Client: What surface does this minibinder cover on the glycine cleavage system H protein from Pseudomonas?

The target is: MSELRFTVDHEWLRAEADGSITVGITPYAQESLGDVVFVQLPDLQAYTQHAEVSVVESVKAASSINMPLDGEVVEVNSVLDDTPELVNEDALGAGWFFRFIPQDADAIHGLLDQDAYDRLIKANAQA

The starting binder is: GMEKIIAALKEVQKVPVAIKALKKEFEGDEGIVGSLSDMSSDMWALHYALMAQLRKEYDEEQNN

Modelled complex:
Amino acid sequence: MSELRFTVDHEWLRAEADGSITVGITPYAQESLGDVVFVQLPDLQAYTQHAEVSVVESVKAASSINMPLDGEVVEVNSVLDDTPELVNEDALGAGWFFRFIPQDADAIHGLLDQDAYDRLIKANAQA
Amino acid sequence: GMEKIIAALKEVQKVPVAIKALKKEFEGDEGIVGSLSDMSSDMWALHYALMAQLRKEYDEEQNN
């Protein structure tokens, strides 16, 4: 089972056995957003790193989700169309957003590991 | 209140799916695609109006 990787924008990534990468937002991110009421999921196409691919709208705010690595989105979690609250209830599991095939299979290892991400969110809380 | 608005948002968001499919079916017809694009813009305006009302009701609950 692969360890999670993270972006500075509070996305998590999980490498799957089939070579795809599953993406969602962290418990820290969903806690900051509040109750999620709408998710705009990406199209099934190629995106470059940092392209805006998804929008999350809550009762308090909206936030963008950026493509974490160059790659092609091959699956979206369409359950979020009817049940966006899964983002709050199970951010690391059923609340996943999309899966993509990375252009470079090794690029994920350049992202934050759990320890680096934990330090990032602790620094934000102290600022 | 908020539950009704959330249900309305879910219904409104079914329409962009249909518009996308029609744009693909009529690709190359600038008149039809243009009309579909105008409808898409209006539907997004409705979405954001519903979001604004939702946030207004949320703010009212916080002030009670």

Consultant: Its two helices lie across strands bearing the target's hydrophobic V37 and F38 and acidic E57. Around these sit a target loop containing V59, K60 and A61, and an acidic helical stretch with D81 and D82. The structures and binding changes all come from a model's assessment of each interface, not from measurement.

Client: Start with W44I/H47M. The binder's W44 rests against target F38 and Q40, while its H47 touches F38 and hydrogen-bonds to target E57.

Consultant: Predicted affinity decreases, and the starting design remains the current lead. The mutant cannot be placed reliably. Losing both rings beside F38, along with histidine's hydrogen bond, is a plausible cause.

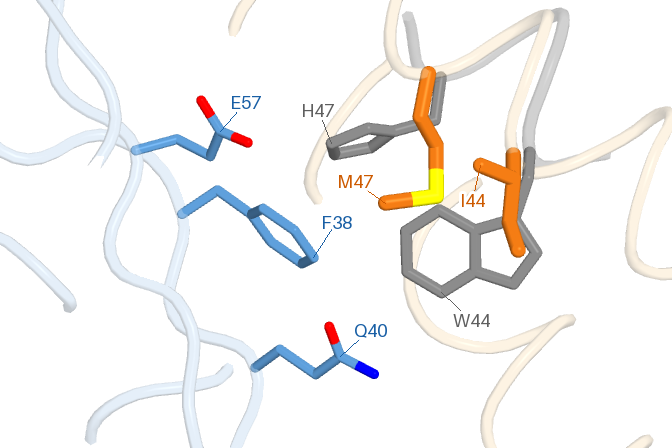
W44I/H47M near target F38, Q40 and E57, with old side chains gray, new ones orange and target residues blue. Dashes in these pictures mark polar contacts in a single prediction; the text follows the consensus of the predictions, so the two can differ.

Client: What about I6V/Q13Y? Binder I6 contacts target V37, and binder Q13 contacts target F38.

Consultant: Computed binding is essentially unchanged, so neither is kept. Valine still reaches V37, and tyrosine touches target D81 as well as F38, with no evident net benefit.

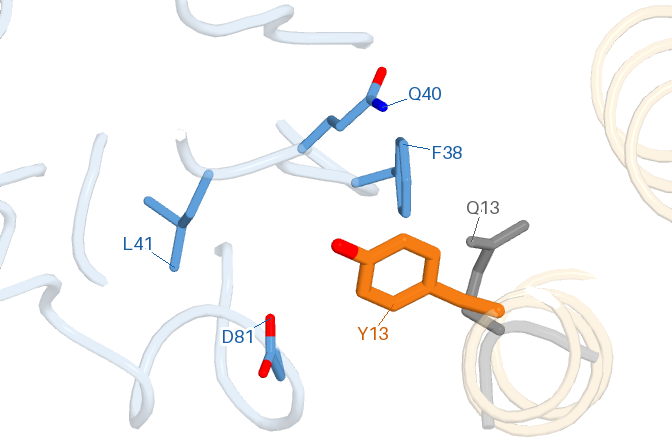
Q13Y beside target F38, Q40, L41 and D81.

Client: And P16R? That proline, in the binder's first helix, has no lasting contact with the target.

Consultant: It brings a large predicted gain and becomes the current lead. Arginine lies against target F38, and binder Q13 now touches and hydrogen-bonds to target D81. Proline disrupts helical backbone bonding, so its removal may help alongside the new contacts.

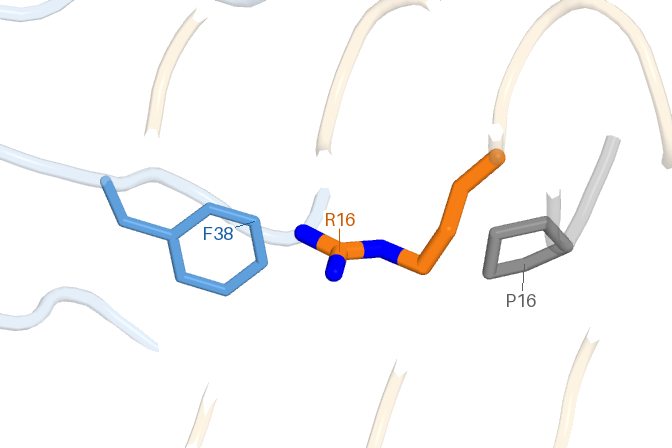
P16R beside target F38.

Client: Q13K/R55H changes that glutamine and binder R55, which hydrogen-bonds to the backbone of target S58 and A61.

Consultant: Computed binding goes down sharply, and both are discarded. No dependable bound structure emerges. Histidine may be too short to reach that backbone, though the lysine could also contribute.

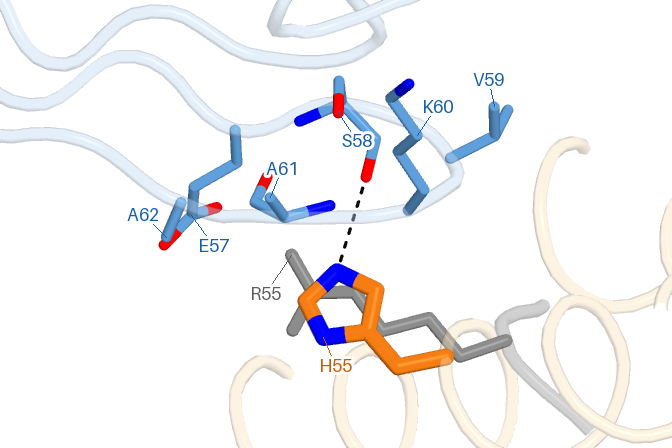
R55H beside the target stretch from E57 to A62.

Client: How does Q13I/W44Y fare? The glutamine engages target F38 and D81, and the tryptophan covers target F38 and Q40.

Consultant: It is expected to reduce affinity greatly, so the current lead stands. Isoleucine keeps F38, but its side chain cannot hydrogen-bond, and tyrosine finds no stable contact. Binder K10 also leaves target P84, and binder R16 leaves F38. Thinner coverage of F38 probably contributes.

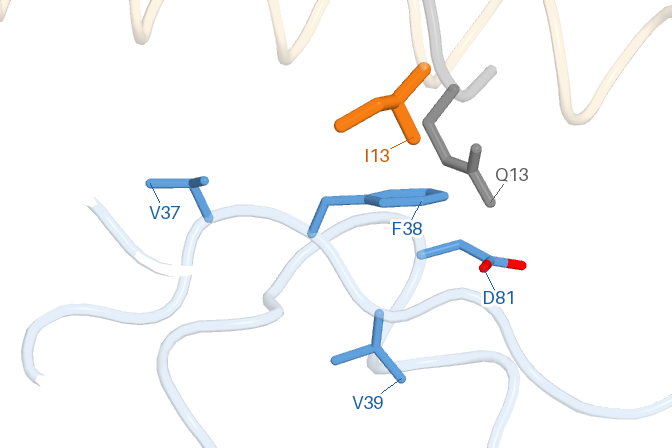
Q13I among target V37, F38, V39 and D81.

Client: I6K/Q13N replaces the same glutamine, plus the isoleucine against target V37.

Consultant: Predicted affinity increases, and both mutations join the current lead. Lysine retains V37 and forms a salt bridge with target D35, which suits its hydrocarbon stem and charged tip. Asparagine keeps target F38 and hydrogen-bonds to the backbone of target D81. Either change could account for the result.

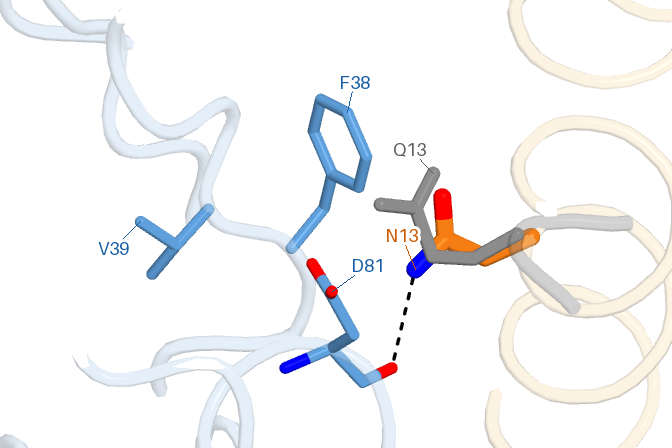
Q13N near target F38, V39 and D81.

Client: What happens with N13L/R16M? Both old residues touch target F38, and the asparagine has that backbone bond.

Consultant: There is a large predicted loss, and neither is adopted. Both replacements reach F38, and leucine touches target D81 without the hydrogen bond. Binder K10 gains a bond to the backbone of target D82, but binder K6 loses its salt bridge, and binder L9 and V17 part from target V37 and D81, respectively. The first helix may be seated less well.

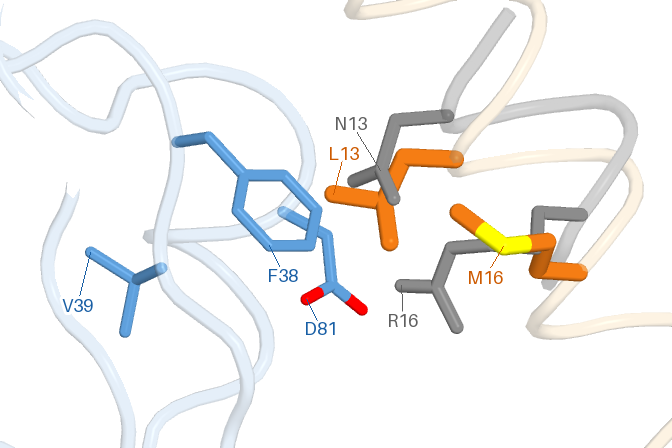
N13L/R16M near target F38, V39 and D81.

Client: Consider L9M/R55V. The leucine meets target V37, while the arginine bonds to the target's backbone at S58 and A61.

Consultant: This mutant is predicted to weaken binding and is set aside. Methionine preserves the V37 contact, whereas valine only grazes target V59. The missing backbone bonds are the likelier explanation, although the mutations are not separated.

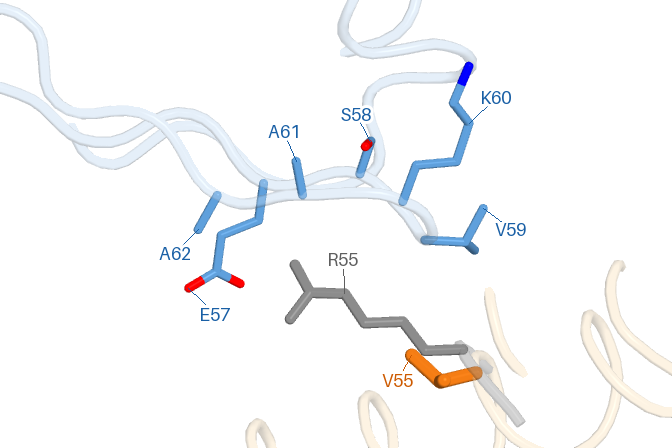
R55V alongside target residues E57 through A62.

Client: And Y58Q alone? This binder tyrosine lies over target V59 and K60.

Consultant: Predicted affinity decreases steeply, so tyrosine stays. Glutamine reaches V59 but loses K60. The broad aromatic ring probably covers this loop in a way a slim polar chain cannot.

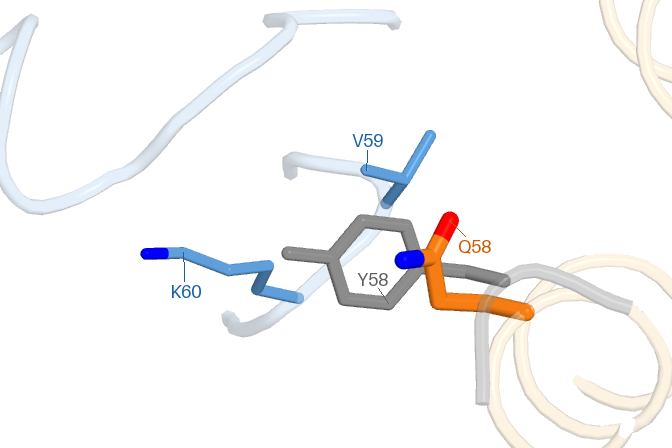
Y58Q beside target V59 and K60.

Client: L54K/R55A changes the leucine against target V37 and V59, together with the backbone-bonding arginine.

Consultant: Computed binding goes far down, leaving the current lead in place. The mutant's position is too uncertain to assign contacts. Presumably a charge sits poorly between two valines, and alanine cannot supply arginine's hydrogen bonds.

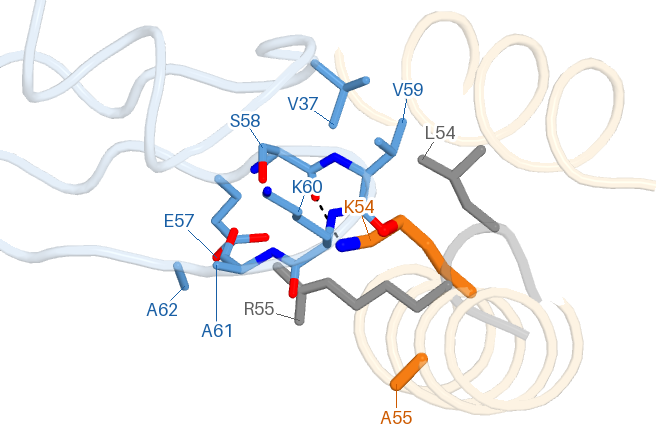
L54K/R55A near target V37 and E57 through A62.

Client: What about K20T/W44L/R55D? Binder K20 forms a salt bridge with target D43, the tryptophan meets target F38 and Q40, and the arginine bonds to target S58 and A61.

Consultant: That is a large predicted loss, and none is retained. Again the model offers no trustworthy placement. All three sites change chemistry, and aspartate might be repelled by target E57, but the blame cannot be divided.

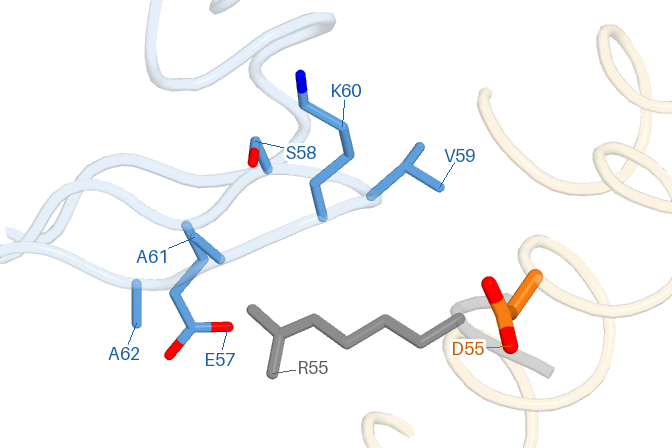
R55D next to target residues E57 through A62.

Client: Take R16F/V17R/H47F. The arginine touches target F38, the valine target D81, and the histidine both F38 and target E57.

Consultant: It is expected to reduce affinity and goes no further. Binder F16 has no persistent contact, while binder F47 touches F38 and E57 without the hydrogen bond. Binder R17 keeps D81 and pairs with target D82, and binder R55 pairs with E57. Those new salt bridges apparently fail to offset the losses.

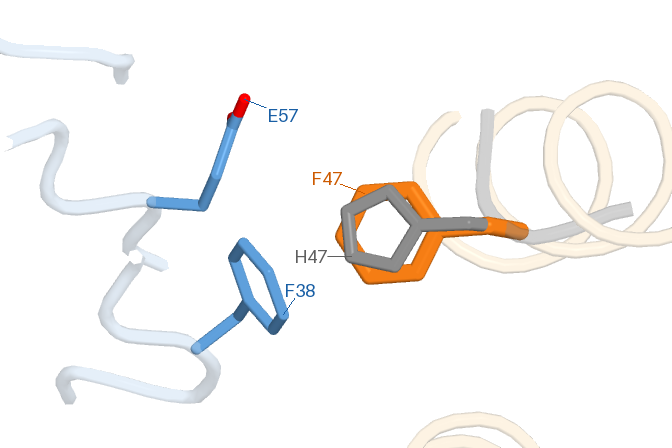
H47F beside target F38 and E57.

Client: And V17I/Y48D? The valine contacts target D81, and the tyrosine just brushes target E57.

Consultant: Computed binding goes up, making this the current lead. Isoleucine still meets D81, and aspartate makes no consistent contact. The contacts do not explain the improvement.

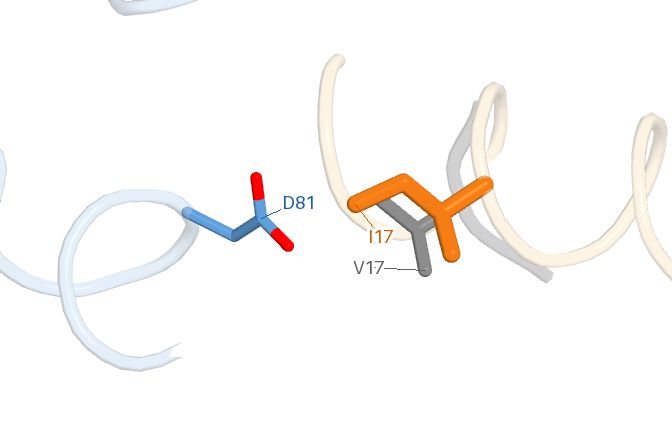
V17I beside target D81.

Client: N13R replaces the asparagine that touches target F38 and bonds to the backbone of target D81.

Consultant: It is predicted to weaken binding greatly, so asparagine remains. Arginine touches both residues and hydrogen-bonds to the backbone of D81 and target V37, yet binder L9 loses V37. Accommodating the long charged chain may disturb neighboring packing.

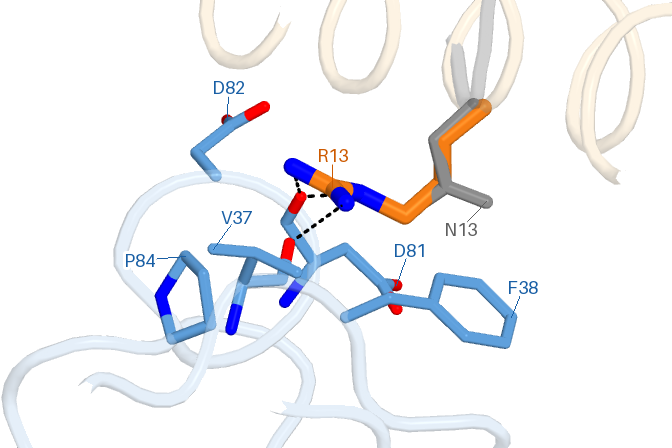
N13R among target V37, F38, D81, D82 and P84.

Client: N13Q/E25A returns that asparagine to glutamine and changes a binder glutamate with no regular target partner.

Consultant: Predicted affinity decreases, and the pair is dropped. Glutamine touches target F38 and D81 and hydrogen-bonds to the latter, while alanine stays uninvolved. The shorter asparagine's backbone bond may fit better, though an effect of E25A cannot be excluded.

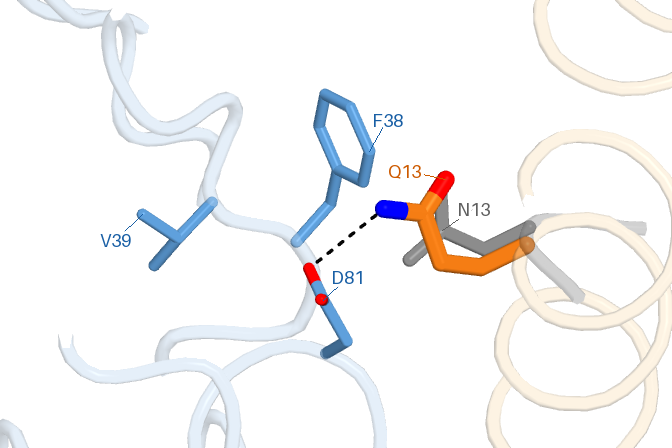
N13Q near target F38, V39 and D81.

Client: How about L54Y/R55M? The leucine spans target V37 and V59, and the arginine holds the target's backbone at S58 and A61.

Consultant: A large predicted loss rules it out. The binder adopts a different orientation, with both new residues against V37. Added bulk and missing hydrogen bonds may together dislodge it from the loop.

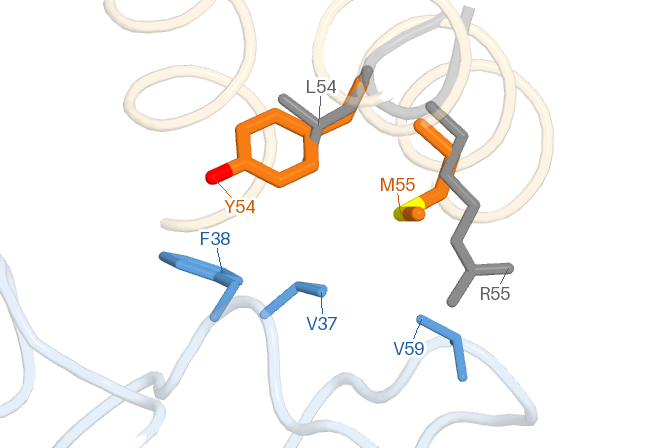
L54Y/R55M near target V37, F38 and V59, with the old binder superimposed on the new pose.

Client: K20Y/H47V alters the lysine paired with target D43 and the histidine that touches target F38 and bonds to target E57.

Consultant: Computed binding goes down markedly, and the current lead holds. Tyrosine finds no lasting partner, and valine keeps only F38. Binder M51 and R55 gain interactions with E57, but binder L9 and K10 lose target V37 and P84, respectively. Giving up the original polar pairings is a likely cause.

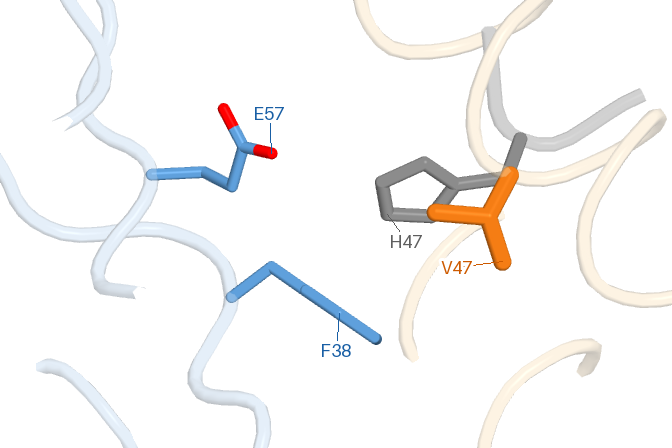
H47V beside target F38 and E57.

Client: What does G1S/K14R/M43I do? Binder K14 skims target D82, while binder G1 and M43 have no sustained target contact.

Consultant: It is expected to enhance affinity, and all three are kept. Arginine still only skims D82, and the other two remain unengaged, so the contacts leave this result unexplained.

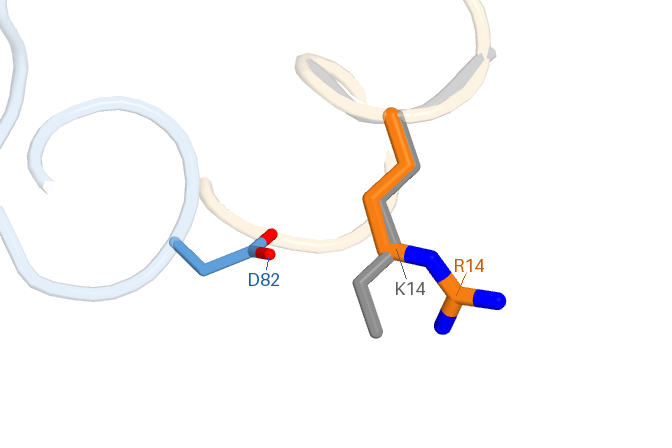
K14R beside target D82.

Client: Which design comes out best overall?

Consultant: That one, with a large predicted gain over the start. It carries G1S/I6K/Q13N/K14R/P16R/V17I/M43I/Y48D, and its interface is modelled with confidence.

Its sequence is: SMEKIKAALKEVNRVRIAIKALKKEFEGDEGIVGSLSDMSSDIWALHDALMAQLRKEYDEEQNN

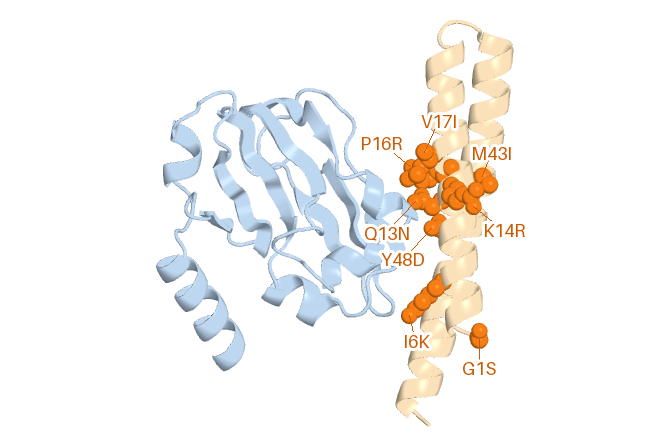
The final complex, with the target pale blue, the binder pale orange and side chains that differ from the start as orange spheres.

Client: So what does this target want from a binder?

Consultant: The predictions favor a covered hydrophobic center with well-placed polar partners around it. Binder N13, R16, W44 and H47 surround target F38, with N13 also bonding to the backbone of target D81 and H47 to target E57. P16R is the only improvement traced to a single mutation. Nonpolar binder L9, M51 and L54 cover target V37. At the target's loop, the model prefers the binder's aromatic Y58 over V59 and K60, and its long R55 donating hydrogen bonds to the backbone. Around the edge, binder lysines K6, K10 and K20 pair with target D35, E85 and D43, respectively.

The predictions disfavor proline at binder position 16, arginine at 13 and glutamine at 58. Every mutant replacing binder K20, W44, H47, L54 or R55 also shows a predicted loss, although always alongside other mutations. Avoid trading established contacts for extra salt bridges or hydrogen bonds, since here such additions can accompany lower predicted affinity.